Researcher: The target is a winged helix-turn-helix transcriptional regulator from Cylindrospermopsis, and the site mixes greasy side chains with charged ones and exposed backbone. How can a nanobody cover the nonpolar parts while compensating the polar groups for the water they lose?

Target: MPTSLHTTSYLMAQTFHALSDPIRIAVIELLRHRELCVCDLCNALGISQSKLSFHLKILKQTSLVVNRQEGRWIYYSLNLGQFQILEQYLQDIRVNSPVLPLTSFCE

Starting nanobody: EVQLVESGGGLVQTGDSLRLSCAASGSISSPYSMAWFRQAPGKQRELVARVILDWLTQYADFAKVRFTISRDTAKQTVYLQMSSLRPEDTAVYYCAVYELSGRYWGQGTQVTVSS

A model of the two together, with the target as the first chain:
Amino acid sequence: MPTSLHTTSYLMAQTFHALSDPIRIAVIELLRHRELCVCDLCNALGISQSKLSFHLKILKQTSLVVNRQEGRWIYYSLNLGQFQILEQYLQDIRVNSPVLPLTSFCE
Amino acid sequence: EVQLVESGGGLVQTGDSLRLSCAASGSISSPYSMAWFRQAPGKQRELVARVILDWLTQYADFAKVRFTISRDTAKQTVYLQMSSLRPEDTAVYYCAVYELSGRYWGQGTQVTVSS
């Protein structure tokens, strides 16, 4: 049944797109050690809150980060389960692709 | 307490090069990001270049071709290599570091470019 494979591939494409931006990679690197609020991330990155909010929306939409509200503060953290899904996707390609040679003649 | 030690400024001629350096020390010895700003007399302080974390560089448009920012992570030192200097580059150049608590400034180093 190819429908499940196509759905997974579209989700992976969106997730890799979310990872393809240097600012979003920097956000992920900052969040590796602890959850951070929006102002912490702005301070560490030296970018505006509006620019950061754009990137956080993309990361959240692909489940690479999650947030929680505590009072007036919104904290972001990595969703390690989503990173495991990315890892398994790449590992399946690496481990389970036969990559059979073509038996045609190119001369 | 954060200490920022800037050096490398001075008086040079149009077309010359200079390398500024700034080392972070004290209670904040591993800032998240480091930057150079400049302020000419009567003007607002403006970003020249920034290194976010250890690798992501950003430049003001005027600096993009002629200046290069770099960071030595082991020394927590940021450098600004300035080439093809012009009189309009004359300013006090300030080091800045970024931490969760905010941005911290150095005392500045004067760069003067004569015609």

Modeller: All structures and binding effects here are computed estimates, with no experimental test behind them. Numbering runs sequentially along each chain, not by an antibody scheme. Initially, the binder's CDR2 lays Leu53, Trp55 and Leu56 against the target helix spanning Pro22 to Leu30, while CDR1 meets target Leu30 and Ala44, and CDR3 sits around target Asp40 and Asn43. Each trial modifies the template, meaning the best design so far.

Researcher: What happens with W55R+L56F in CDR2?

Modeller: The modelled interface deteriorates sharply. Binder Trp55 covers target Pro22, Ile25, Ala26 and Glu29, hydrogen-bonding to that glutamate, while binder Leu56 meets target Pro22 and Ile23. The variant cannot be placed reliably. Arginine might pair with glutamate, but probably cannot replace the broad indole surface.

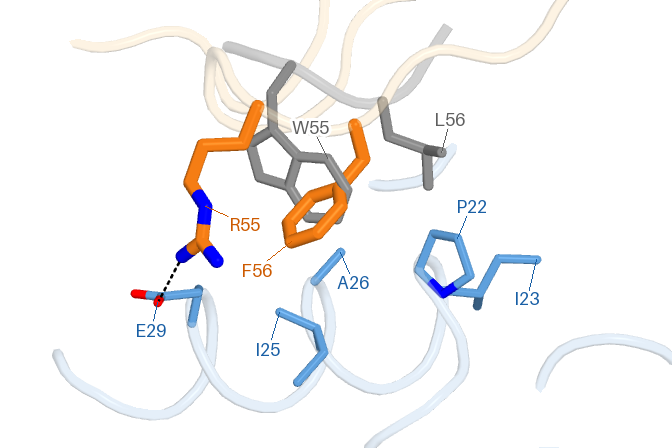
W55R+L56F beside target Pro22, Ile23, Ala26 and Glu29, with old side chains gray, new ones orange and target residues blue. Dashes in these pictures mark polar contacts in a single prediction; a bond that most other predictions lack is treated as absent in the text.

Researcher: And S30N+G102S, in CDR1 and CDR3?

Modeller: This is expected to be a stronger binder and becomes the template. Neither new residue touches the target steadily, and of the old pair only Gly102 grazes it. Binder Ser101 gains a hydrogen bond to target Asp40, while binder Leu100 leaves target Leu36, so the benefit may come indirectly from loop shape.

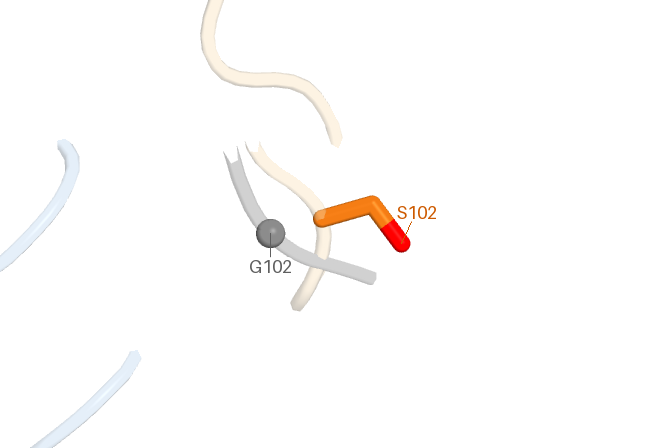
G102S, with the old binder laid onto the new pose and no target residue near enough to draw.

Researcher: How does L53E+Y98R fare?

Modeller: It is expected to be a much weaker binder, with no dependable pose. Binder Leu53 rests on target Ala26, Glu29 and Leu30, where glutamate would face nonpolar groups and a like charge. The other swap removes a tyrosine that hydrogen-bonds to target Asp40 and covers Asn43 and Ala44. Either could be costly.

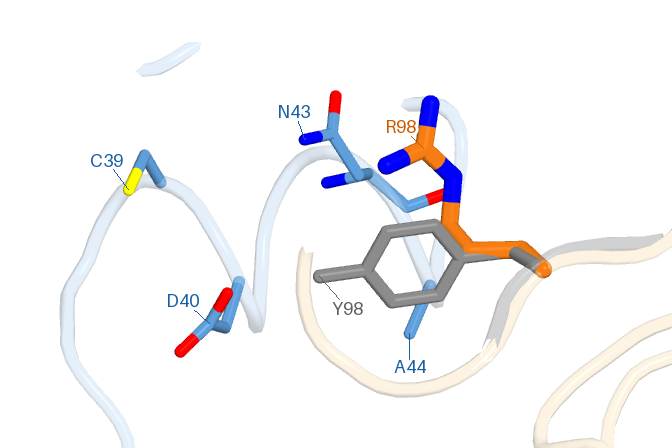
Y98R laid onto the earlier pose, near target Asp40, Asn43 and Ala44.

Researcher: What about R50S+S101T?

Modeller: The modelled interface deteriorates badly, leaving the binder's position uncertain. Binder Arg50 only brushes target Ala44 through Gly46, whereas binder Ser101 bonds to target Asp40 through both backbone and side chain. Threonine's methyl might disturb that geometry, or arginine may matter more than its light contacts suggest.

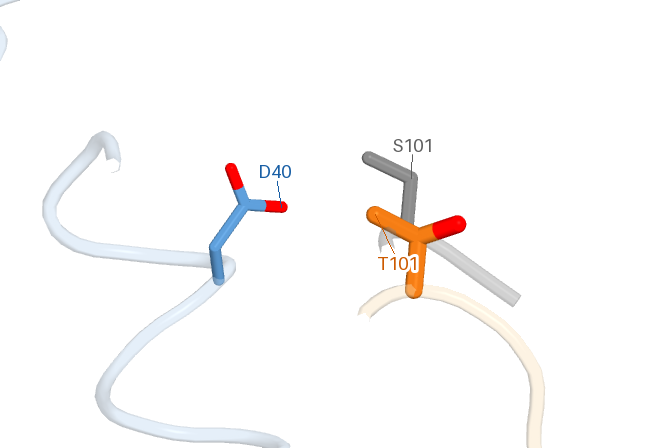
S101T beside target Asp40.

Researcher: What does I52V+Y98F do?

Modeller: The modelled interface improves, and both swaps carry forward. Binder Val52 touches target Ala44 as well as Leu45, isoleucine's partner. Binder Phe98 stays against target Asn43, giving up Ala44 and the bond to Asp40. Meanwhile, the backbones of binder Leu100 and Ser102 bond to target Asn43, and binder Arg50 settles against target Gly46. Slightly smaller side chains may let the loops seat better.

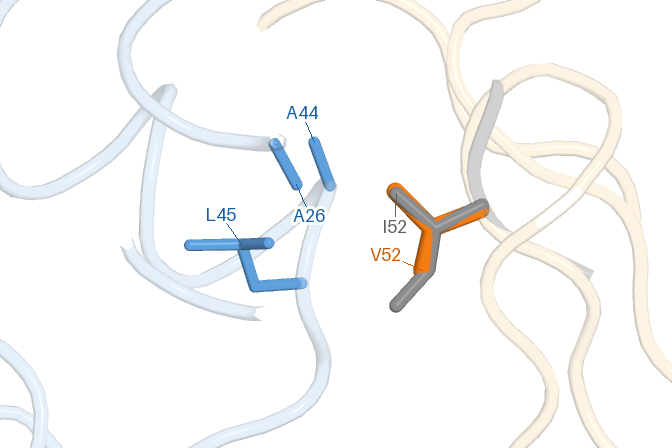
I52V with target Ala26, Ala44 and Leu45.

Researcher: And V52Y+F98Y, at those same positions?

Modeller: A far weaker binder is expected, and no convincing arrangement emerges. Earlier templates accommodate Tyr98, so I suspect that a ring at binder position 52 crowds the space valine fills beside target Ala44 and Leu45, though neither swap is isolated.

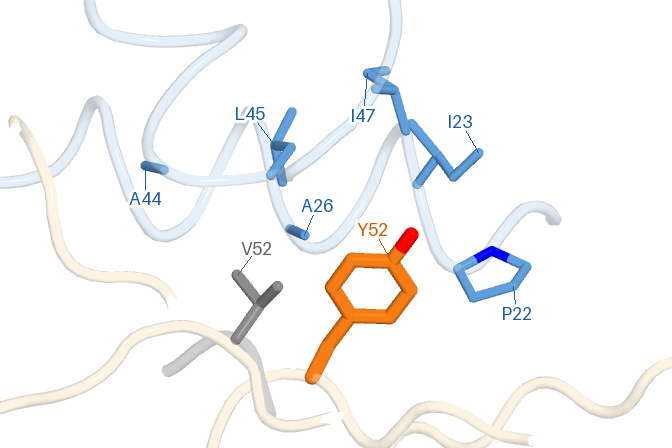
V52Y among target Ile23, Ala26, Ala44 and Leu45.

Researcher: What comes of L53Y+L100Y?

Modeller: The modelled interface deteriorates greatly. Binder Leu53 fits against the target helix, and binder Leu100 lies on target Asp40 while its backbone bonds to Asn43. Tyrosines may be too bulky, but without a trustworthy pose that remains a guess.

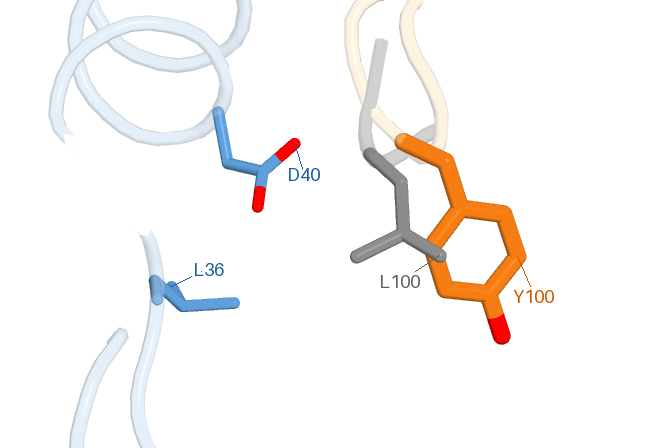
L100Y laid onto the earlier pose, beside target Leu36 and Asp40.

Researcher: How about S33W+L100K?

Modeller: That is expected to be a weaker binder. Binder Ser33 bonds to the backbone of target Ala44; tryptophan leans on that alanine and bonds to the Asn43 backbone instead. Binder Lys100 retains none of leucine's contacts. Despite gains elsewhere, binder Leu53 loses target Leu30 and binder Ser101 loses a bond to target Asp40, suggesting a shifted fit.

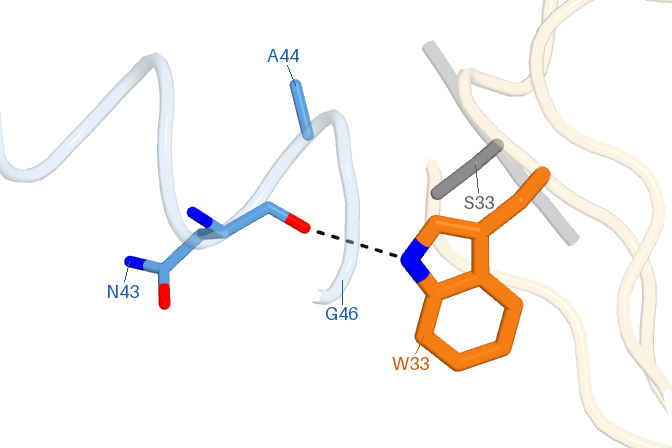
S33W with target Asn43, Ala44 and Gly46.

Researcher: What follows from V52L+F98L?

Modeller: The modelled interface deteriorates severely, with no reliable placement. Both swaps preserve nonpolar character, so shape is the likelier problem: leucine reaches farther than valine beside target Ala44 and Leu45, and lacks phenylalanine's flat face for target Asn43.

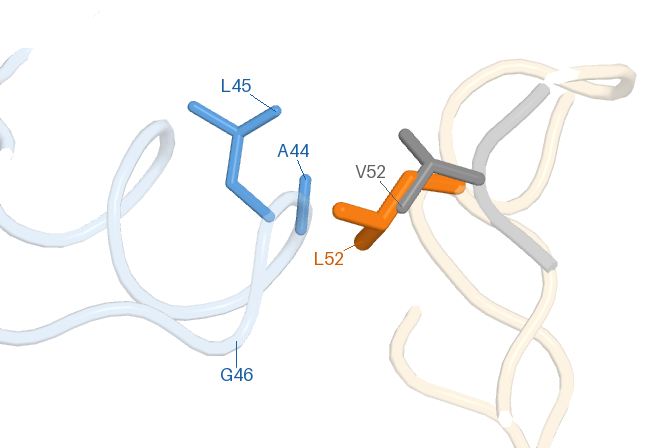
V52L laid onto the earlier pose, near target Ala44, Leu45 and Gly46.

Researcher: And L53F+L56F?

Modeller: It is expected to be a much weaker binder. Binder Phe56 spreads beyond target Pro22 to Ile23, Ala26 and Leu45, but binder Phe53 loses target Ala26. Binder Tyr32 trades target Leu36 and Ala44 for His33, and binder Gln58 loses its bond to the target's Leu45 backbone. The rings may gain local contact by displacing their neighbours.

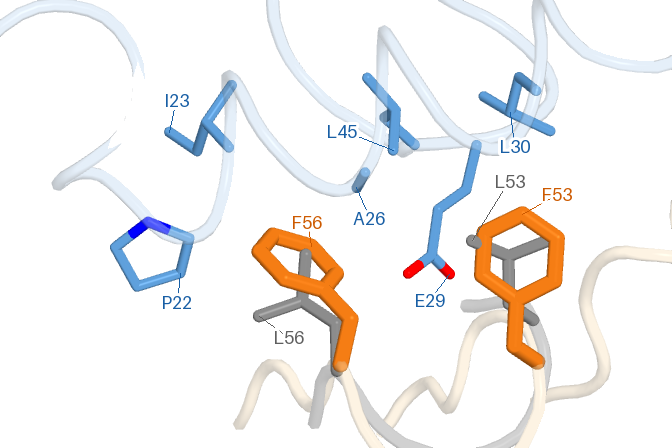
L53F+L56F against target Pro22, Ile23, Ala26, Glu29, Leu30 and Leu45.

Researcher: What is the result of Y32D+Q58K?

Modeller: A stronger binder is expected, making this the template. Binder Asp32 keeps tyrosine's contacts with target Leu30 and Ala44, drops Leu36 and forms a salt bridge with target Arg34. Binder Lys58 bonds to the target backbone at Gly46 rather than Leu45. Together these plausibly outweigh a lost bond between binder Ser101 and target Asp40.

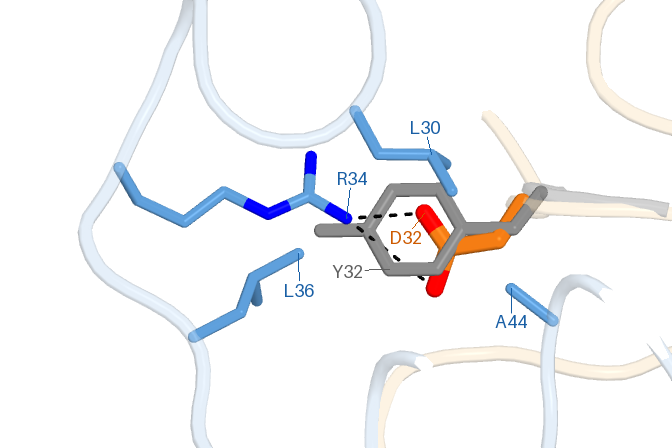
Y32D with target Leu30, Arg34, Leu36 and Ala44.

Researcher: Where does L56V+F98Y lead?

Modeller: The modelled interface deteriorates markedly. Binder Val56 scarcely reaches target Pro22, where leucine sits, and binder Tyr98 only skims target Asn43. Binder Trp55 also loses target Ala26, and binder Arg103 its bond to target Asn43. Both loops appear to loosen.

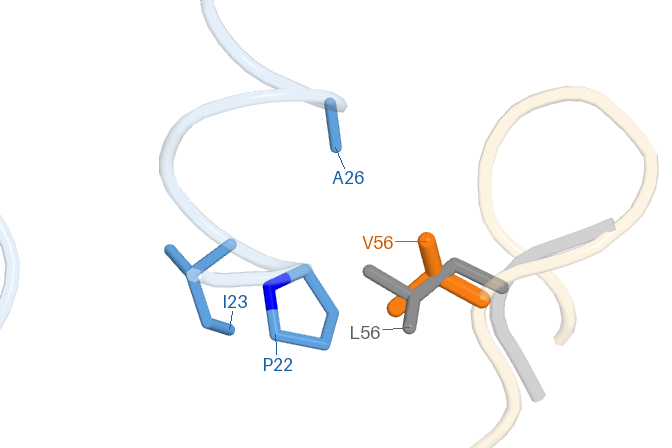
L56V near target Pro22, Ile23 and Ala26.

Researcher: What about K58R+E99D?

Modeller: The modelled interface is essentially unchanged, so the template stays. Binder Arg58 bonds to the target backbone at Leu45 as well as Gly46, without evident benefit. Either acid at binder position 99 merely grazes target Asn43, and both swaps conserve charge.

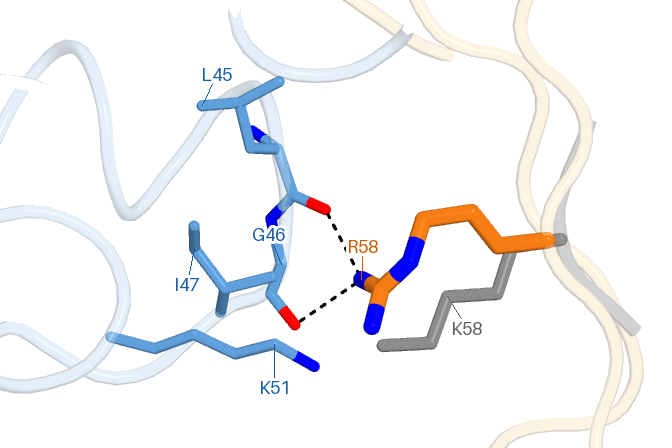
K58R beside target Leu45, Gly46, Ile47 and Lys51.

Researcher: How does L100A+S101Y turn out?

Modeller: The modelled interface deteriorates. Binder Ala100 makes only glancing contact and loses the backbone bond to target Asn43. Binder Tyr101 covers target Leu36 and Asp40 and bonds to the Glu35 backbone, but gives up serine's backbone bond to Asp40. Binder Asp32 and Val52 both leave target Ala44, so the new contacts may come at the centre's expense.

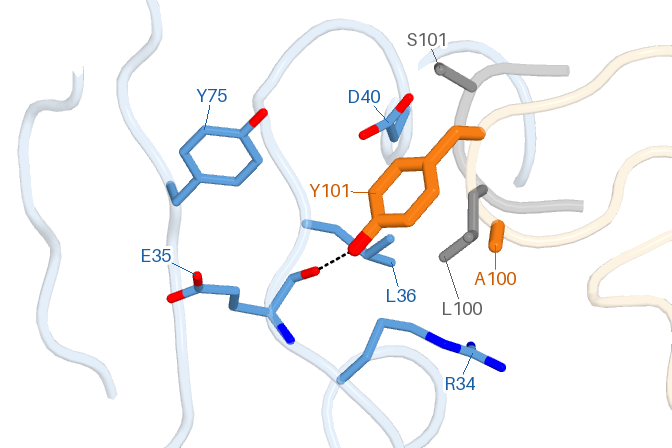
L100A+S101Y near target Glu35, Leu36 and Asp40, with the old binder laid onto the new pose.

Researcher: And L53W+W55V?

Modeller: This is expected to be a far weaker binder. Binder Val55 touches only target Glu29, without tryptophan's hydrogen bond or broad coverage. Binder Trp53 reaches target His33 but loses Ala26, and contacts around target Ala44 rearrange. Relocating the indole apparently cannot reproduce its original fit.

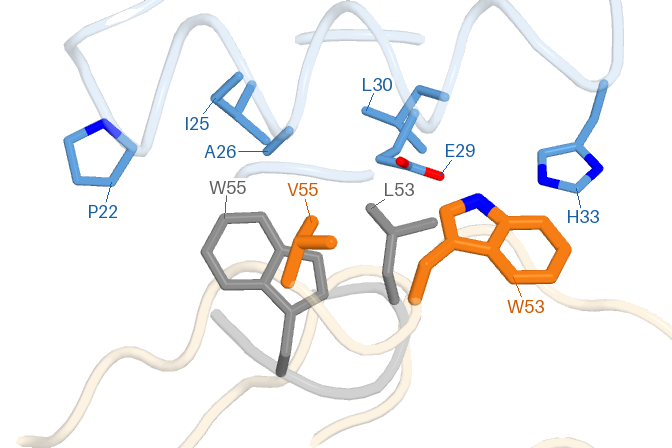
L53W+W55V along target Pro22, Ala26, Glu29, Leu30 and His33.

Researcher: What does L53K+S102R give?

Modeller: A weaker binder is expected. Binder Lys53 still lies against target Glu29 and Leu30, but loses Ala26 and approaches target Arg34, which probably repels it. Binder Arg102 preserves serine's backbone bond to target Asn43, while binder Val52 slips off target Ala44.

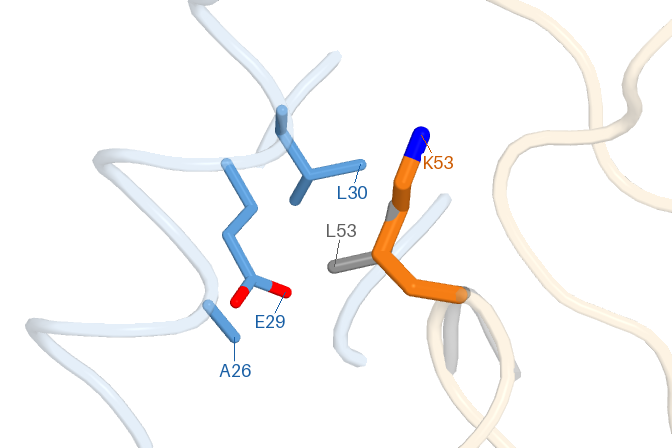
L53K with target Ala26, Glu29 and Leu30.

Researcher: And L100G+S102R?

Modeller: The modelled interface holds about level, and the template is retained. Both binder positions keep their backbone bonds to target Asn43, although leucine's contact with target Asp40 goes, as does that of binder Val52 with target Ala44. Backbone seems to matter most here, which also points toward Lys53 as the previous trial's liability.

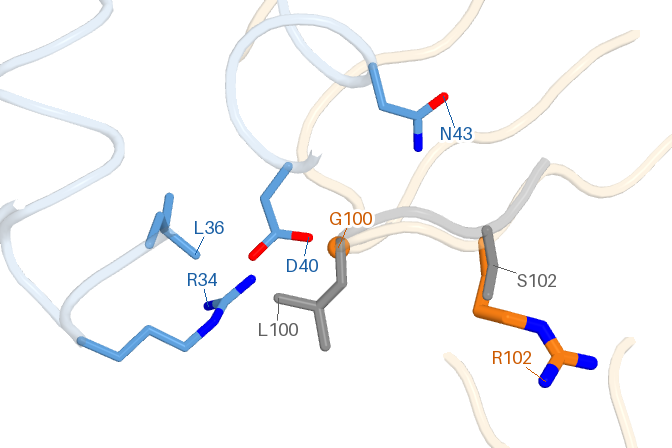
L100G+S102R near target Arg34, Leu36, Asp40 and Asn43.

Researcher: What happens with R50Y+L53K?

Modeller: The modelled interface deteriorates drastically, and no credible pose remains. In this template, binder Arg50 bonds to the backbones of target Asn43 and Ala44 and lies along Leu45 and Gly46. Tyrosine is unlikely to reproduce that network, probably compounding any cost of binder Lys53.

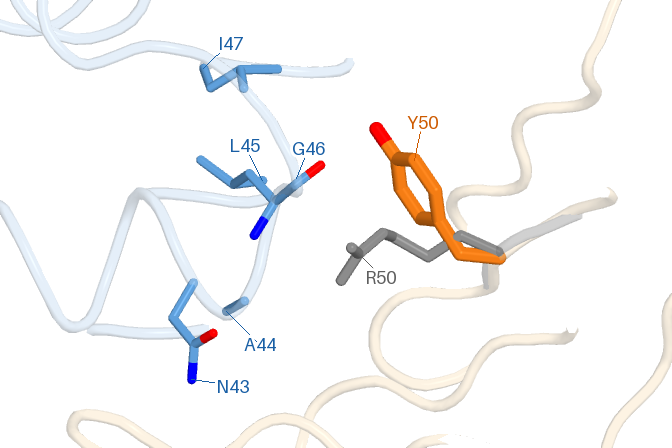
R50Y laid onto the earlier pose, beside target Asn43 through Ile47.

Researcher: How does R50K+F98L compare?

Modeller: It is expected to be a much weaker binder, again without a settled pose. Lysine keeps the charge but lacks arginine's planar array of donors for the target backbone, while leucine removes the ring against target Asn43. Both trials containing F98L fare poorly, so lysine alone cannot be blamed.

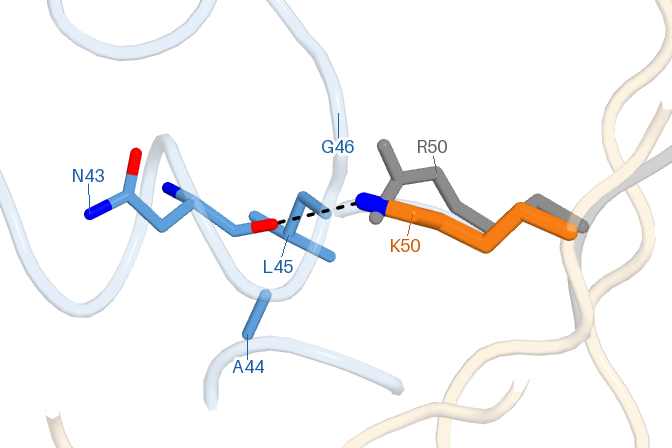
R50K with target Asn43, Ala44, Leu45 and Gly46.

Researcher: Which design is best overall?

Modeller: The one carrying S30N+Y32D+I52V+Q58K+Y98F+G102S. It is expected to be a much stronger binder than the start, though confidence in its modelled interface is moderate.

Final nanobody: EVQLVESGGGLVQTGDSLRLSCAASGSISNPDSMAWFRQAPGKQRELVARVVLDWLTKYADFAKVRFTISRDTAKQTVYLQMSSLRPEDTAVYYCAVFELSSRYWGQGTQVTVSS

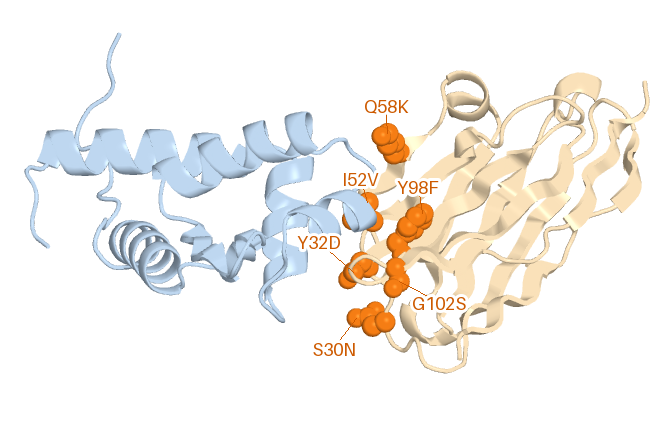
The whole final complex, with the target pale blue, the binder pale orange and side chains that differ from the start as orange spheres.

Researcher: So what does this target want from a binder?

Modeller: The predictions favor a closely fitted nonpolar CDR2: Leu53, Trp55 and Leu56 against the target helix from Pro22 to Leu30, and a compact Val52 beside target Ala44 and Leu45. Around that patch, they favor hydrogen-bond donors for the target backbone from Asn43 to Gly46, supplied by binder Ser33, Arg50 and lysine or arginine at 58, plus an acid at binder position 32 facing target Arg34. In CDR3, they favor Phe98 against target Asn43 and a loop backbone that can bond to target Asp40 and Asn43, with some side-chain freedom at binder positions 100 and 102.

They disfavor charge or large rings at binder position 53, added bulk at 33 or 52, shrinking 55 or 56, and replacing Arg50. Because the swaps come in pairs, each preference is an inference, but extra local contact repeatedly fails to pay when the surrounding fit is disturbed.